Student: A tryptophan sits at the site to be bound on this target, a type III effector. The binder is a 69-residue minibinder.

Target: MGLTQEEYLEELRSGARMRFEDLIELIDDDYDYTPASFTNGETENSVDENQGSAKLFCFAAIHQLTQLETLHCFGQYYQDVLSSPKSDSHANIRNFMTYGWEGLKFDSPVLSRK

Starting binder: MQTAEELLAEVERKLREYKKNKDDSGIDNVLFQANFKFYKIFSKSGLSAEEAEKKIQEAWAELKKVLDQ

Tutor: All the structures and binding outcomes here are computed rather than measured, so experiments might show something different.

Student: The binder's Asp24, in helix 2, rests against the target's Arg113 and forms a salt bridge with it. Would an Asp24Glu variant lose grip?

Tutor: No, its predicted grip stays about the same. Glutamate loses the packing but keeps the charge and the salt bridge. The starting design remains the incumbent, our best so far.

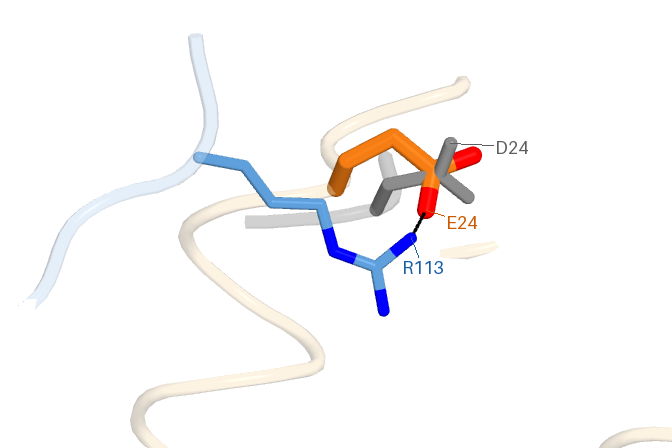
Asp24Glu beside the target's Arg113, with the old side chain gray, the new one orange and target residues blue. Only one of the repeated predictions is pictured each time, with dashes for its possible hydrogen bonds; the text goes by what most predictions agree on, which may be fewer bonds.

Student: Tyr39, in helix 2, lies against that target tryptophan, Trp101. Is Tyr39Arg expected to enhance or reduce affinity?

Tutor: It is expected to enhance it, and is carried forward. Arginine still meets Trp101 and adds a hydrogen bond to the target's Leu65 backbone, so its long stem and polar tip probably both help. Elsewhere, binder Leu31 gains a backbone hydrogen bond to target Gln64 and binder Trp60 reaches target His63, while binder Ser43 loses its hydrogen bond to target Glu102.

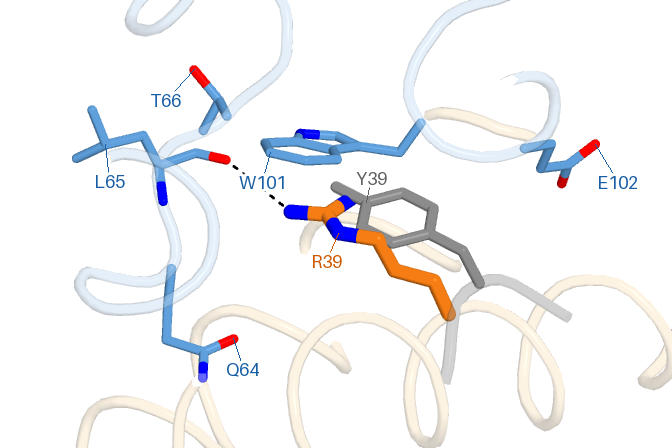
Tyr39Arg with the target's Leu65 and Trp101.

Student: Phe32, in helix 2, nestles among the target's Cys58, Ala61, Phe106 and Pro109. I wonder whether Phe32Glu makes a weaker binder.

Tutor: Yes, it is predicted to be far weaker. Glutamate only grazes the target's Cys58, Ala61 and Ile62. A charged group likely suits this nonpolar patch poorly.

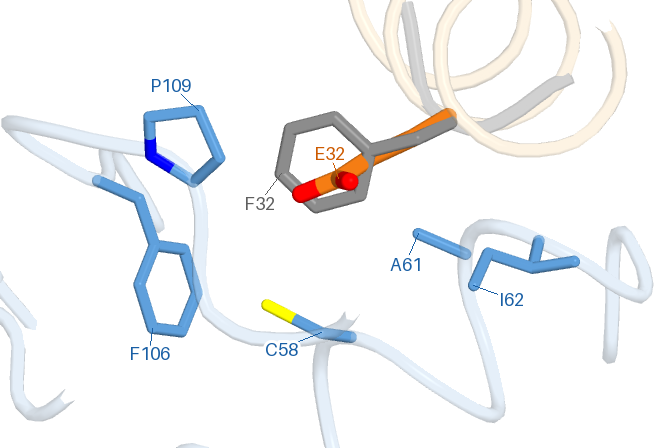
Phe32Glu with the target's Cys58, Ala61 and Phe106.

Student: Any binding penalty from Phe32Ile, in that same patch?

Tutor: Yes, a predicted penalty, so phenylalanine stays. Isoleucine contacts the target's Ala61 and Ile62 but misses Cys58, Phe106 and Pro109, and binder Phe36 parts from Ala61. Being hydrophobic seems insufficient without the ring's reach.

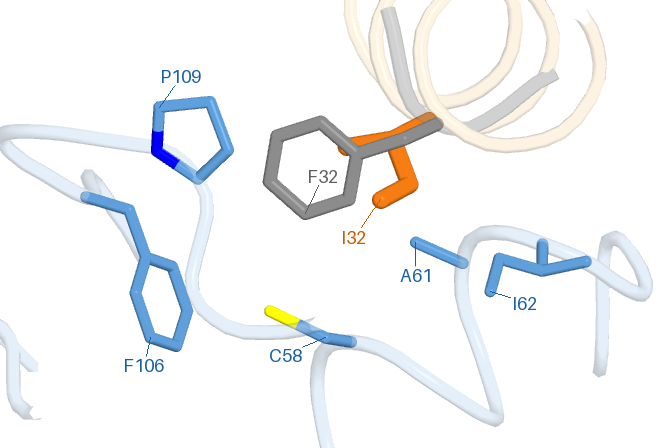
Phe32Ile with the target's Ala61, Ile62 and Phe106.

Student: Leu31, in helix 2, touches target Ile62, and its backbone bonds to target Gln64. Would Leu31Ile beat the incumbent?

Tutor: Probably not; it is predicted to fall far short. Isoleucine touches both residues, but the hydrogen bond goes, as does binder Trp60's contact with target His63. Branching next to the backbone may disturb how the helix sits.

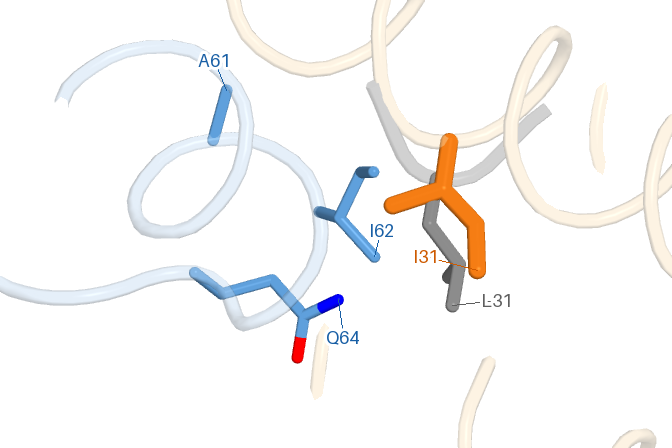
Leu31Ile with the target's Ile62 and Gln64.

Student: Trp60, in helix 3, leans on the target's His63 and Gln64. Would Trp60Arg loosen the grip?

Tutor: No, the modelled grip tightens, and this variant becomes the incumbent. Arginine forms a salt bridge with the target's Glu69, hydrogen-bonds to its His63 backbone and lies along Gln64 and Leu65. A long, positive side chain appears to suit this polar area.

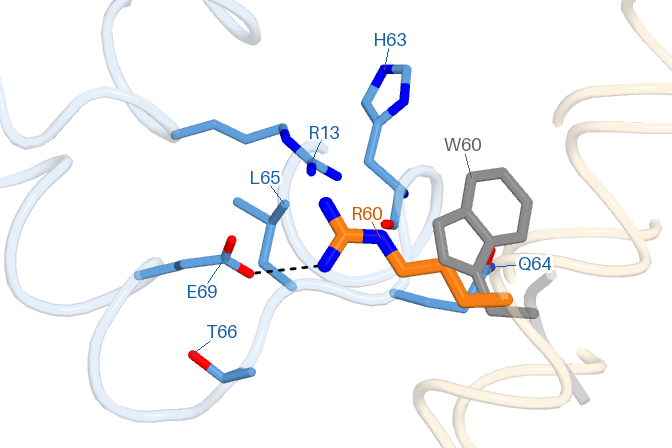
Trp60Arg with the target's His63, Gln64 and Glu69.

Student: Phe36, in helix 2, contacts the target's Ala61, Trp101, Leu104 and Phe106. Should Phe36His enhance or reduce affinity?

Tutor: It is expected to reduce it greatly. Histidine finds no lasting contact, binder Asp24 loses its salt bridge and binder Phe32 leaves target Ile62. The smaller, more polar ring is probably a poor match for these nonpolar neighbours.

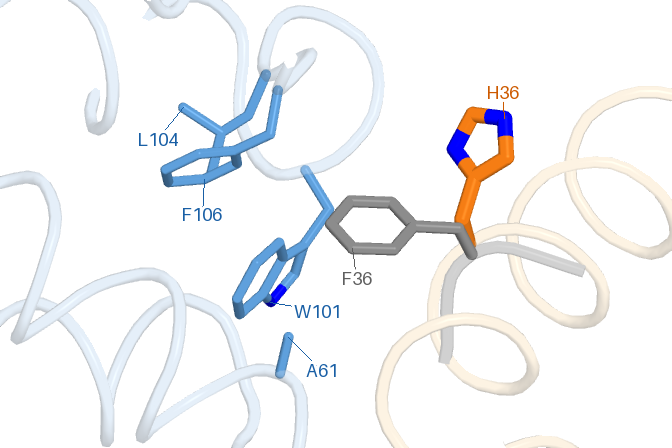
Phe36His with the target's Trp101, Leu104 and Phe106.

Student: The binder's Arg60 now spans target His63 to Leu65 and pairs with Glu69. Could you tell me whether Arg60Asn weakens binding?

Tutor: Yes, predicted binding is weaker. Asparagine touches only target Gln64, and binder Gln57 loses contact with target Thr66. Short and neutral, it presumably cannot substitute for the salt bridge.

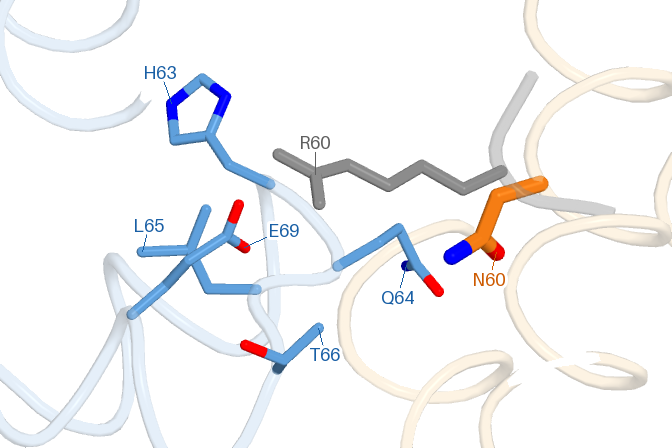
Arg60Asn with the target's Gln64, Thr66 and Glu69.

Student: Binder Asp24 still pairs with target Arg113. Any penalty from Asp24Glu on the present incumbent?

Tutor: None is predicted, and no bonus either, so aspartate stays. Glutamate keeps both packing and salt bridge. Binder Ser43 regains its bond to target Glu102, while binder Arg60 loses its hold on target His63 and Leu65.

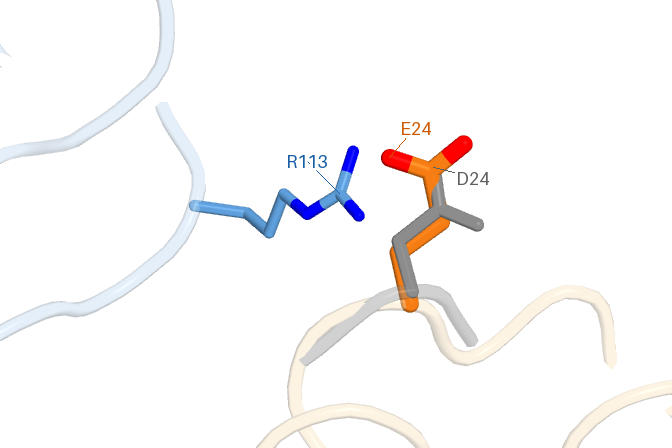
Asp24Glu with the target's Arg113.

Student: Would Asp24Leu, which removes the charge facing Arg113, beat the incumbent?

Tutor: Probably not; they are computed to be about even, and the incumbent stands. Leucine rests on Arg113 without a salt bridge, and binder Ser25 gains a hydrogen bond to target Ser112. The bridge seems dispensable, or at least replaceable.

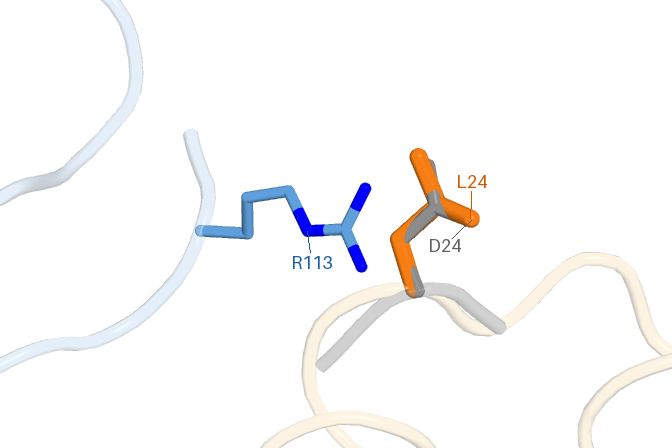
Asp24Leu with the target's Arg113.

Student: Binder Phe32 now touches the target's Cys58, Ala61, Ile62, Phe106 and Pro109. Would Phe32Ile lose grip in this setting?

Tutor: Yes, the predicted grip loosens sharply. Only Ala61 and Ile62 remain in reach, although binder Asp28 gains packing against target Arg113. Again, isoleucine looks too small to cover the patch.

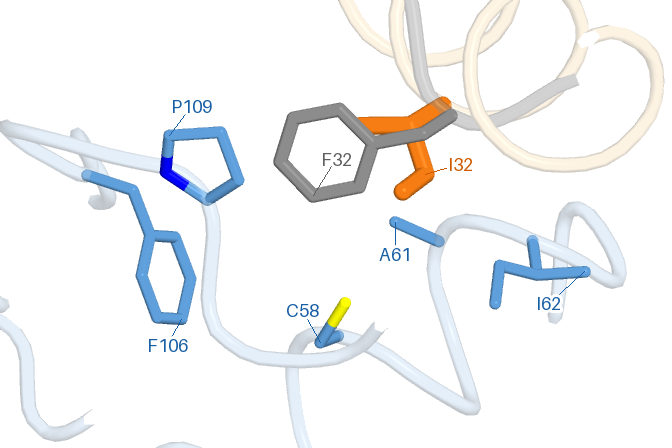
Phe32Ile with the target's Cys58, Ile62 and Pro109.

Student: Gln57, in helix 3, hydrogen-bonds to the target's Gln64 backbone and touches its Thr66. Is Gln57Leu affinity-enhancing or affinity-reducing?

Tutor: It is expected to be enhancing, and joins the incumbent. Leucine keeps the Thr66 contact without the hydrogen bond. Binder Glu53 gains a bond to the target's Gln67 backbone, while binder Arg60 gives up target His63 and Leu65. Nonpolar packing on threonine's methyl group may help, but the contacts don't clearly explain the gain.

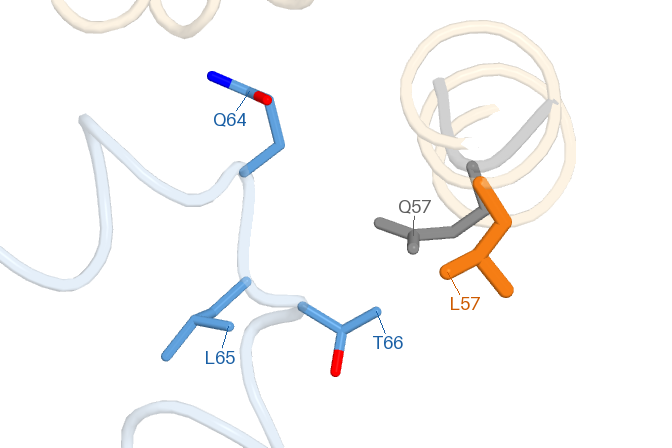
Gln57Leu with the target's Gln64 and Thr66.

Student: Binder Arg60 now lies on target Gln64, bonds to its backbone and pairs with Glu69, but sits near the target's positive Arg13. I wonder whether Arg60Gln gives a weaker binder.

Tutor: Yes, weaker by prediction. Glutamine still touches and hydrogen-bonds to Gln64, but the salt bridge goes, along with the bonds from binder Arg39 and Glu53 to the target's backbone. Attraction to Glu69 apparently outweighs repulsion from Arg13.

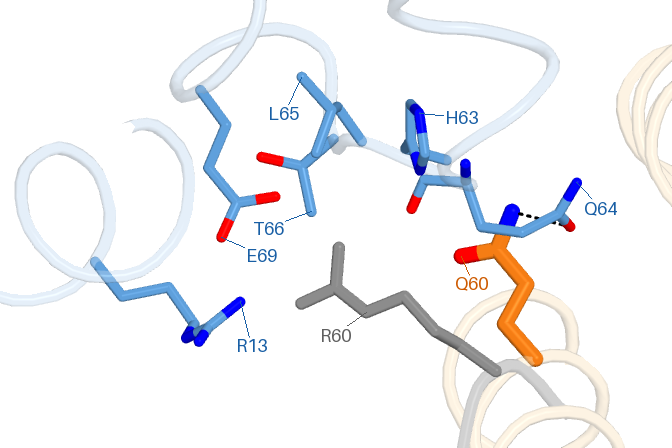
Arg60Gln with the target's Arg13, Gln64 and Glu69.

Student: Any penalty from Arg60Trp, which puts the original residue back beside target Gln64?

Tutor: Yes, a large predicted penalty. Tryptophan contacts only Gln64, and added packing by binder Phe36 and Ser43 doesn't compensate. Like asparagine and glutamine, it offers target Glu69 no opposite charge, the likely common shortcoming. Arginine stays.

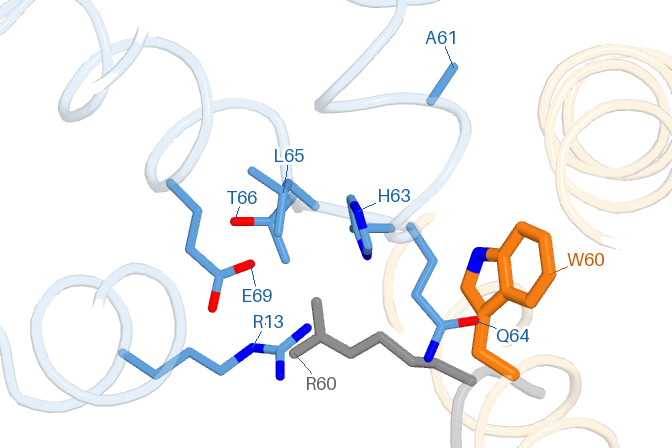
Arg60Trp with the target's Gln64 and Glu69.

Student: Ser25, in helix 2, only brushes the target's Ser112 and Arg113. Would Ser25Ala beat the incumbent?

Tutor: Probably not; they are modelled as about even, so it isn't kept. Alanine just skims Arg113, and there is presumably little interaction to lose.

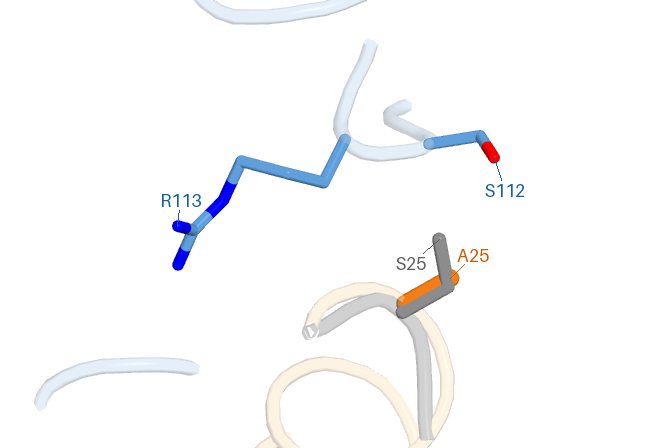
Ser25Ala with the target's Ser112 and Arg113.

Student: Gln33, also in helix 2, scarcely reaches target Pro109. Would Gln33Thr lose grip?

Tutor: No, the predicted grip is much the same, and the incumbent stands. Threonine makes no consistent target contact, which suggests a peripheral position.

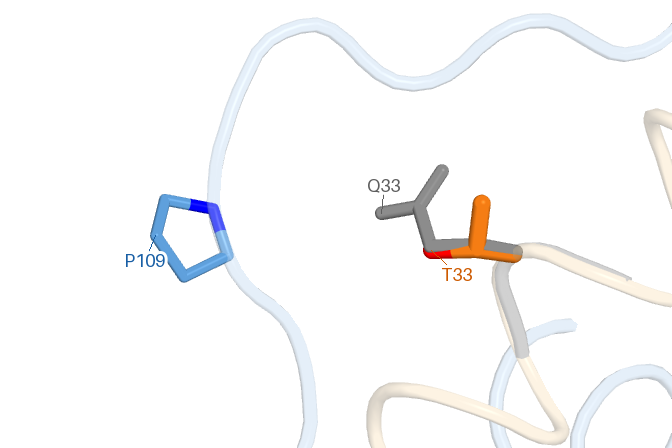
Gln33Thr with the target's Pro109.

Student: Asn35, in helix 2, sits against target Ala61. Is Asn35Val expected to enhance or reduce affinity?

Tutor: A large reduction is expected. Valine touches the target's Ala61 and Trp101, and binder Phe36 trades Ala61 for target Leu104. Binder Phe32 loses target Ile62, and binder Glu53 loses its bond to target Gln67. Valine's branch near the backbone may shift its neighbours' fit.

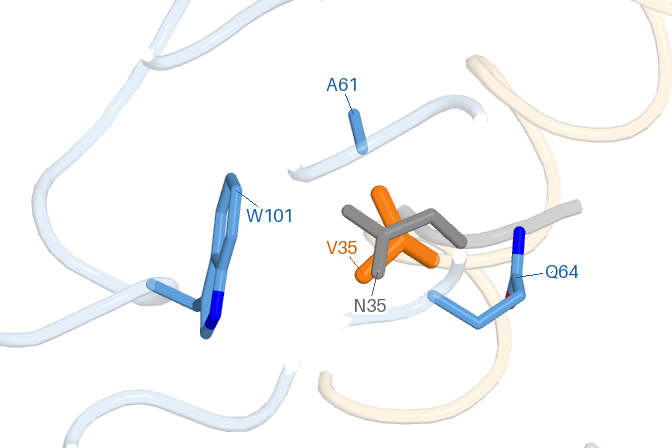
Asn35Val with the target's Ala61 and Trp101.

Student: Which design comes out best overall?

Tutor: The one carrying Tyr39Arg + Trp60Arg + Gln57Leu. It is predicted to bind far better than the start, and its interface is modelled with confidence.

Final binder: MQTAEELLAEVERKLREYKKNKDDSGIDNVLFQANFKFRKIFSKSGLSAEEAEKKILEARAELKKVLDQ

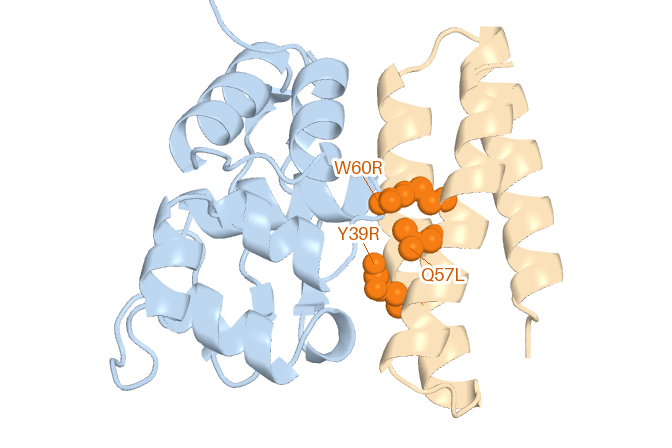
The final complex, with the target pale blue, the binder pale orange and the side chains of Tyr39Arg + Trp60Arg + Gln57Leu as orange spheres.

Student: So what does this target want from a binder?

Tutor: The predictions favor phenylalanines at binder positions 32 and 36, covering the nonpolar surface around the target's Ala61, Ile62, Trp101 and Phe106, with the binder's Leu31 and Asn35 alongside. Around that core, they favor arginine at 39 to reach target Trp101 and the Leu65 backbone, arginine at 60 to pair with target Glu69, and leucine at 57 against target Thr66. Binder positions 24, 25 and 33 tolerate the replacements tried but gain nothing. The predictions argue against smaller or more polar side chains at 32 and 36, branching next to the backbone at 31 and 35, and neutral residues at 60.